Interviewer: The target is an HPt domain-containing protein from Spirosoma.

Target sequence: MTNVARELRVTGAGGGDPTERYQLLDIQFLTELYGDDKEYAACMLETFVDSVLPEFAVIHEQIQAQRWADVHPAIHKLRPTVLMVGLTHLEASLILLESLLFKQDQADRINAIWQDFYTTLQSQHPLLEAEWQRYLTTPNL

Starting binder sequence: QPPPIHDFFLDLDGFIYFLEKVLEKLIERLKDLDEEKREELWRRFRRIAERLFKILDEYRRKEEFYDEEEEEEEDED

Predicted starting complex, target first:
């Protein structure tokens, strides 16, 4: 099958090819949430980058200082924001962190899970930007 | 295995806070819009908020069903 045939089926293909274009973003979730409203989707991403990422940096400092009482409500507040920008794969780590923050003697696990989450979030920022640009300029069909 | 009820309420508060921030940012970036375009953006914002509220409401209703069994009213007027 040639590239022309592939391009002709892009709008109808639910099987695999659109998923190859997106390694990070949960496009199905974003489409269910925003529909065709790409302008609001763009504003959501801008808000995440401008307002939410700095708060994750604050949480990072609080975890290094083992200020668990400050960490828990902050993670609760910010957990839905990763869903709203299509990073649904990160929710499980935040849910697990919240559950560990209710238990005693979990500092090593909390630090390990958080470091993996935060390093992942920071390292994926360029790919997030690229996939969001693709999402904003590609029809949902 | 639904999430604990306190996690659901915190997610709802975070969602509302995030949407308010998004609306404020959208208005600031589009400050040259005429009133008709501003009304259109407000309607689109409401639709997105309504979709998200429906998702959260399904989780909340499951938790409220647990609580409402305690009332035992079964009074349907």

All structures and binding outcomes here are computational predictions, and none has been measured. How does predicted affinity change with R51N?

Designer: It rises sharply. The starting binder has no reliably modelled position on the target, whereas N51, on the binder's second helix, rests against target L33 and hydrogen-bonds to its backbone. A short amide seems well suited to that exposed backbone. This variant becomes the parent sequence.

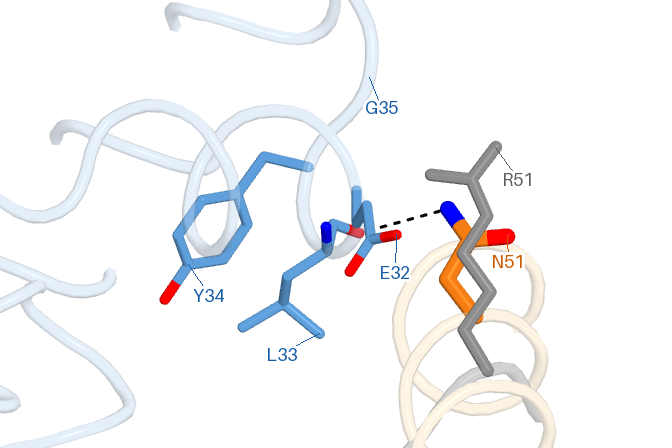
R51N near target E32, L33, Y34 and G35, with the old side chain gray, the new one orange and target residues blue. The close-ups each come from a single predicted structure, whose polar contacts are dashed; the text goes by what most predictions agree on, which may be fewer bonds.

Interviewer: Does the binder bind better with I55K?

Designer: No, it is predicted to bind worse. On the second helix, I55 lies against target F29, E32 and L33. Lysine forms a salt bridge with E32 but loses L33, the binder shifts, and its I48 leaves target L33 and M44. The charge pair apparently cannot replace that hydrophobic packing.

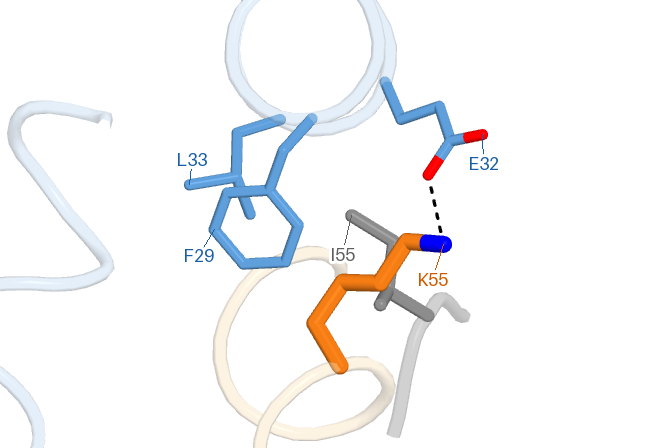
I55K beside target F29, E32 and L33.

Interviewer: Could you say whether R44Q/L52A is favourable for binding?

Designer: It is strongly unfavourable in the prediction. In the parent sequence, R44 forms salt bridges with target D37 and E39 and leans on Y40, while binder L52 meets target L33 and M84. With both second-helix residues changed, no convincing complex emerges. The lost charge, the lost bulk or both could be responsible.

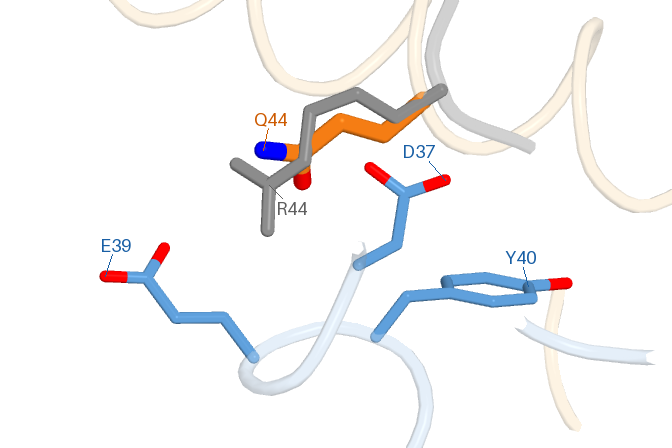
R44Q with target D37, E39 and Y40.

Interviewer: Would Y17K/F18Y bind better or worse than the parent sequence?

Designer: Far worse, as modelled, with no dependable docking. On the first helix, Y17 hydrogen-bonds to target E55 and contacts K77, L78 and T81. Binder F18 nestles among target M44, T47, F48, V52, T81 and M84. Lysine may repel K77, and a hydroxyl may be costly in that largely nonpolar pocket, but the trial cannot separate these effects.

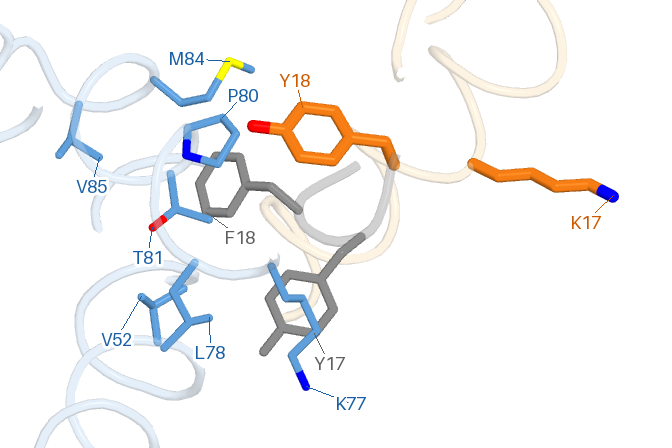
Y17K/F18Y laid onto the earlier pose, with target V52, K77, L78, P80, T81, M84 and V85.

Interviewer: Is N51M an improvement?

Designer: No, it is a large predicted regression, and the binder's placement becomes uncertain. Methionine could in principle cover target L33, but its side chain cannot donate asparagine's hydrogen bond to the backbone there, which may be what it is missing.

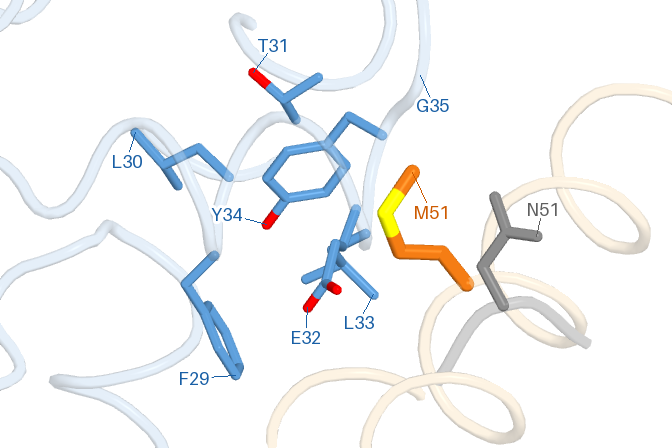
N51M laid onto the earlier pose, beside target residues F29 through G35.

Interviewer: What happens to predicted affinity with P3K/L19R?

Designer: It falls. Binder loop position 3 makes no lasting contact either way, while arginine on the first helix loses L19's light touch on target M84. Elsewhere, binder Y17, F45 and N51 gain contacts, but F15 leaves target P80. A charge near M84 may be unwelcome, though neither mutation is tested alone.

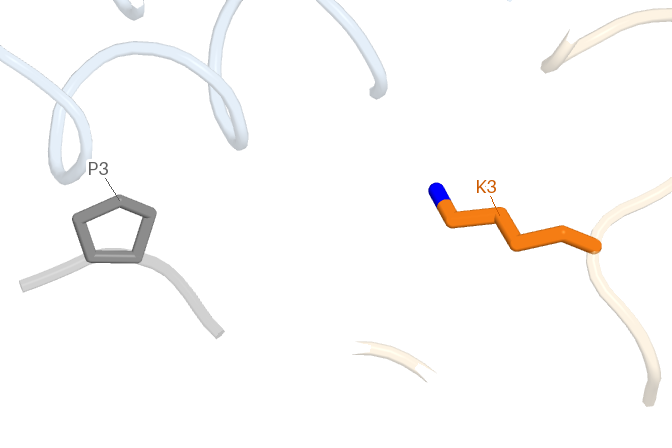
P3K, with the old binder laid onto the new pose and no target residue close enough to draw.

Interviewer: Does L52E make the binder bind better?

Designer: No, predicted binding is much worse, with no settled arrangement on the target. Leucine sits against target L33 and M84, both nonpolar. Glutamate would probably have to shed water there without a compensating positive partner.

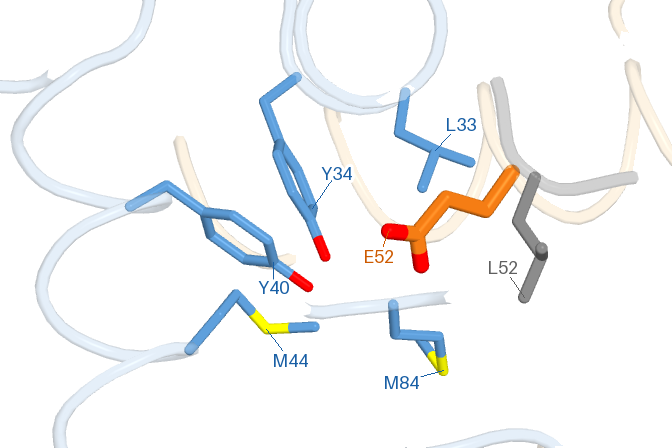
L52E among target L33, Y34, Y40, M44 and M84.

Interviewer: Is I55N a favourable change?

Designer: No, it is predicted to be highly unfavourable. Isoleucine's contacts with target F29, E32 and L33 give way to an uncertain complex. Together with the lysine result, this suggests that position 55 needs a hydrophobic side chain.

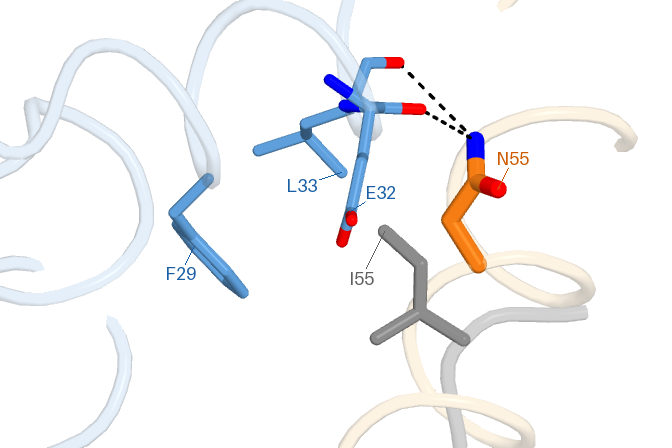
I55N next to target F29, E32 and L33.

Interviewer: Would D7L/F15I bind better or worse?

Designer: Neither; the prediction is about the same, so the parent sequence stays. Binder loop residue D7 only grazes target R79, and leucine holds no contact. On the first helix, I15 keeps target P80 but loses M84, and binder I48 loses target M44. The aromatic ring appears dispensable in this combination.

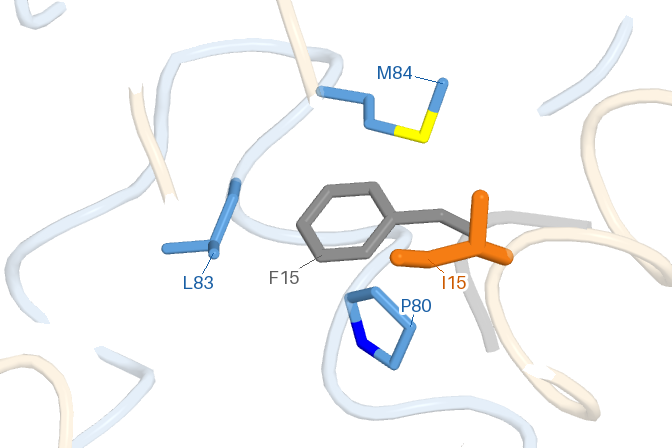
F15I with target P80, L83 and M84.

Interviewer: Does R44N improve binding?

Designer: No, computed binding deteriorates greatly, and the binder cannot be placed reliably. Asparagine is short and neutral, so it cannot reproduce arginine's salt bridges to target D37 and E39. This single mutation suggests that the acidic pair needs a positive charge with reach.

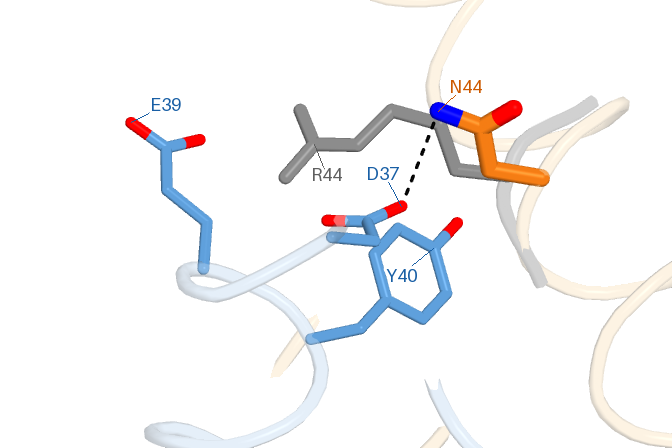
R44N near target D37, E39 and Y40.

Interviewer: Describe the change in predicted affinity with V22G/L41N.

Designer: It rises, and both mutations enter the parent sequence. On the first helix, V22 presses against target M44 and T47, whereas glycine only skims that surface. On the second, N41 loses L41's backbone hydrogen bond to target Y40. Binder L19 and L23 now engage Y40, and F18 reaches target V85, although binder Y17, I48 and L52 each lose a contact. Removing valine may let the first helix seat better, but neither mutation can take sole credit.

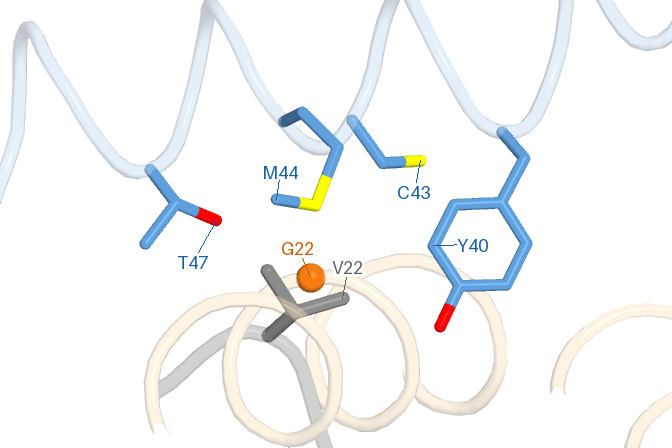
V22G facing target Y40, C43, M44 and T47.

Interviewer: Is binding better with L26F?

Designer: No, it is expected to be worse. On the first helix, L26 contacts target E39, Y40 and C43. Phenylalanine keeps only the last two, and binder L19 loses target M44, although binder I48 gains target D37. The ring may be too bulky for this fit.

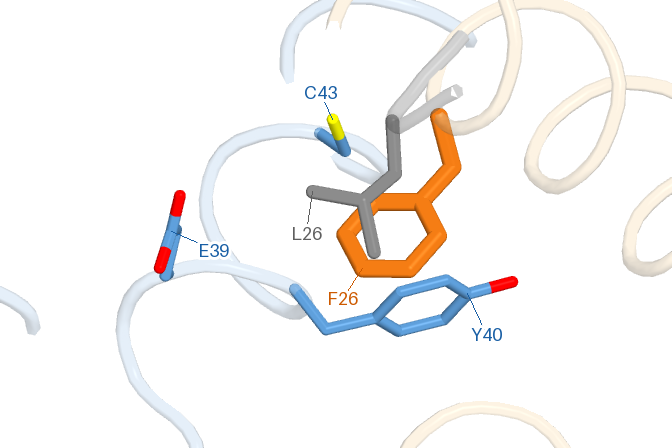
L26F beside target E39, Y40 and C43.

Interviewer: Could you say whether N51G favours binding?

Designer: It is very unfavourable in the model, leaving no clear binding position. Glycine has no side chain to cover target L33 or bond to its backbone, and it may also loosen the binder's helix.

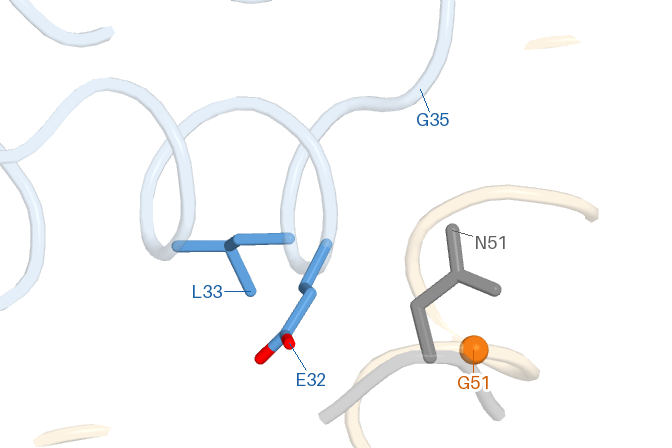
N51G with target E32, L33 and G35.

Interviewer: Would G14V bind better or worse than the parent sequence?

Designer: About the same, by prediction, so it is not kept. G14, on the first helix, brushes target P80. Valine sits against both K77 and P80, and binder R29 gains target C43, yet the extra contacts bring no evident benefit.

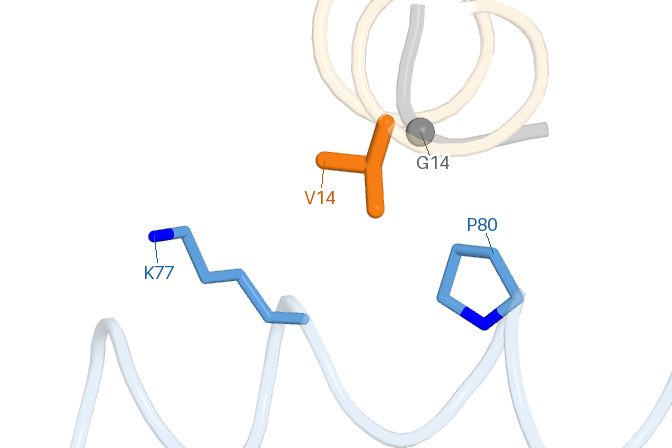
G14V near target K77 and P80.

Interviewer: Does N41F represent an improvement?

Designer: Yes, predicted binding improves, and F41 joins the parent sequence. Neither residue at this second-helix position holds a target contact, and the only gain is binder R29 against target C43. That also appears with G14V, so the contacts do not explain the result.

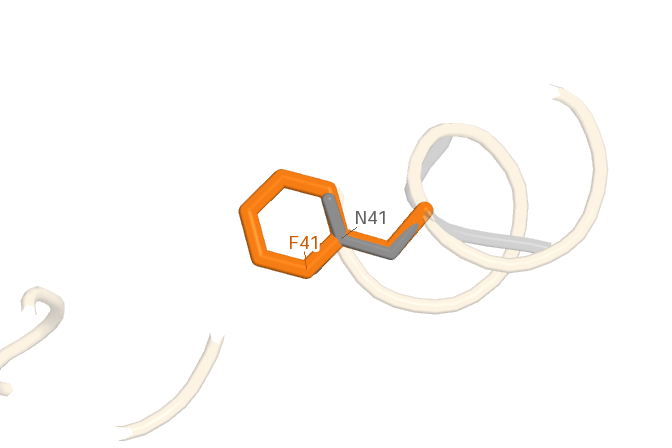
N41F, with no target residue near enough to be drawn.

Interviewer: How does predicted affinity respond to N51R?

Designer: It drops steeply. N51 now hydrogen-bonds to the backbone of both target E32 and L33. Arginine still touches L33 but makes neither bond, which plausibly accounts for the loss in this sequence.

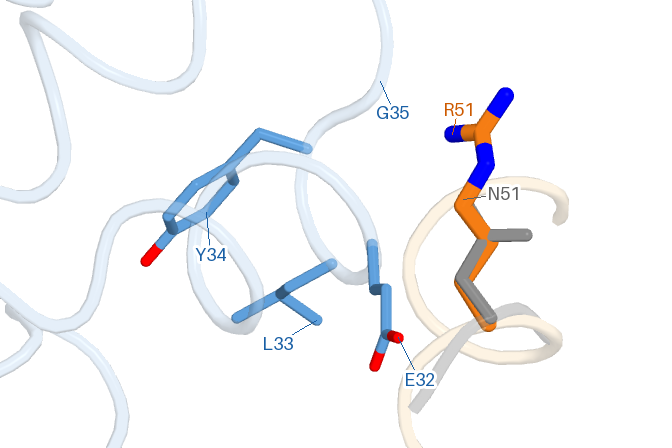
N51R beside target E32, L33, Y34 and G35.

Interviewer: Does the binder bind better with F15S/N51R?

Designer: No, it is predicted to be about the same, and the parent sequence stands. R51 again lacks the hydrogen bonds. Binder F15 covers target P80, L83 and M84, whereas serine only grazes P80 and M84, and binder L52 regains M84. Compared with N51R alone, F15S thus offsets a large penalty. The contacts do not clearly show why, but the need for N51 appears to depend on the rest of the binder.

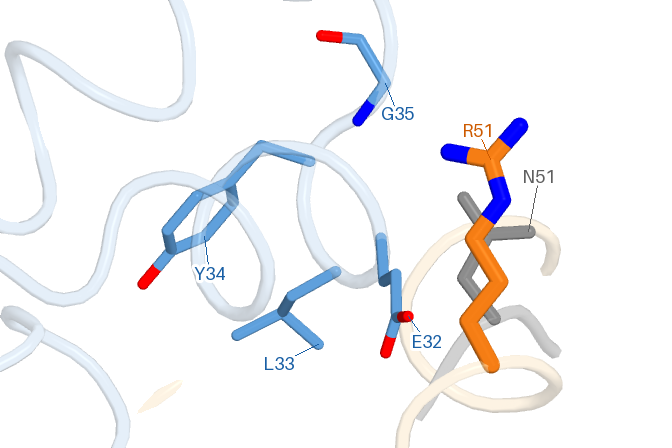
N51R in the F15S/N51R variant, with target E32, L33, Y34 and G35.

Interviewer: Is R44H favourable?

Designer: No, the computed effect is strongly unfavourable. Histidine touches and hydrogen-bonds to target D37, but the salt bridges to D37 and E39 disappear. Binder L19, L23 and L26 also lose contacts, while Y17 gains a hydrogen bond to target E55. Shorter and mostly uncharged, histidine seems a poor substitute for arginine.

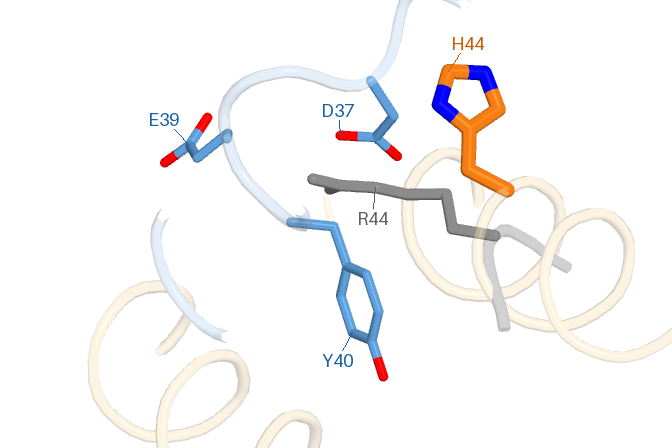
R44H next to target D37, E39 and Y40.

Interviewer: Would L10F/Y59F bind better or worse?

Designer: Neither; predicted binding holds steady, and the pair is not kept. In a binder loop, F10 just reaches target H76, where leucine has no lasting contact. On the second helix, F59 loses tyrosine's faint touch on target F29. Both positions look peripheral.

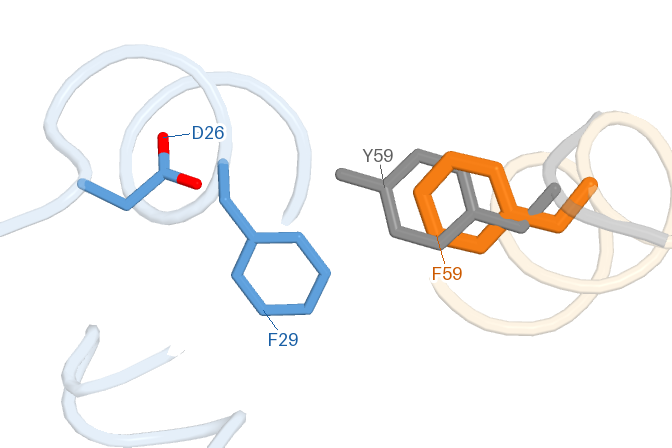
Y59F near target D26 and F29.

Interviewer: Which design is best overall?

Designer: The one carrying V22G/L41F/R51N, which has a confidently modelled interface and is predicted to bind far better than the start.

Final sequence: QPPPIHDFFLDLDGFIYFLEKGLEKLIERLKDLDEEKREEFWRRFRRIAENLFKILDEYRRKEEFYDEEEEEEEDED

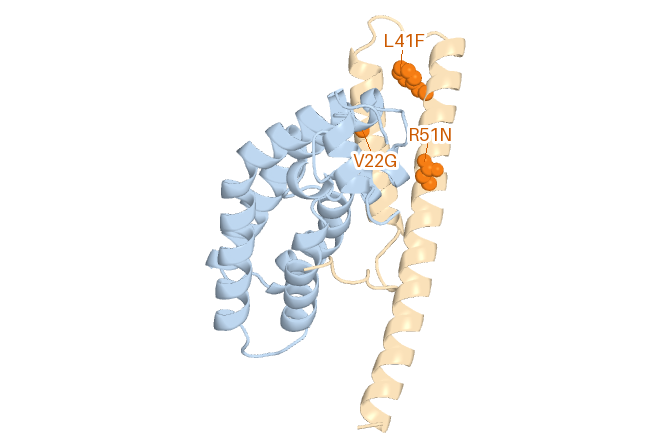
The final complex, with the target pale blue, the binder pale orange and side chains that differ from the start as orange spheres.

Interviewer: What does this target want from a binder?

Designer: The predictions favour two helices presenting a hydrophobic face, with polar anchors around it. On the first, F18 fills the pocket around target M44, F48, M84 and V85, while leucines 19, 23 and 26 gather around target Y40. Glycine at 22 suits this arrangement, though it is never tested alone. Binder K25 and R29 pair with target D50 and E46 respectively, but no trial probes them.

On the second helix, the predictions favour arginine at 44 for target D37 and E39, and hydrophobic residues at 48, 52 and 55 around target L33. Asparagine at 51 bonds to the target's backbone, and arginine matches it only alongside F15S. Phenylalanine is preferred to asparagine at 41, despite making no steady contact.

They argue against shorter, neutral residues at 44, a negative charge at 52, polar residues at 55 and phenylalanine at 26. Extra bulk at binder positions 10 and 14 shows no predicted gain in the variants tried.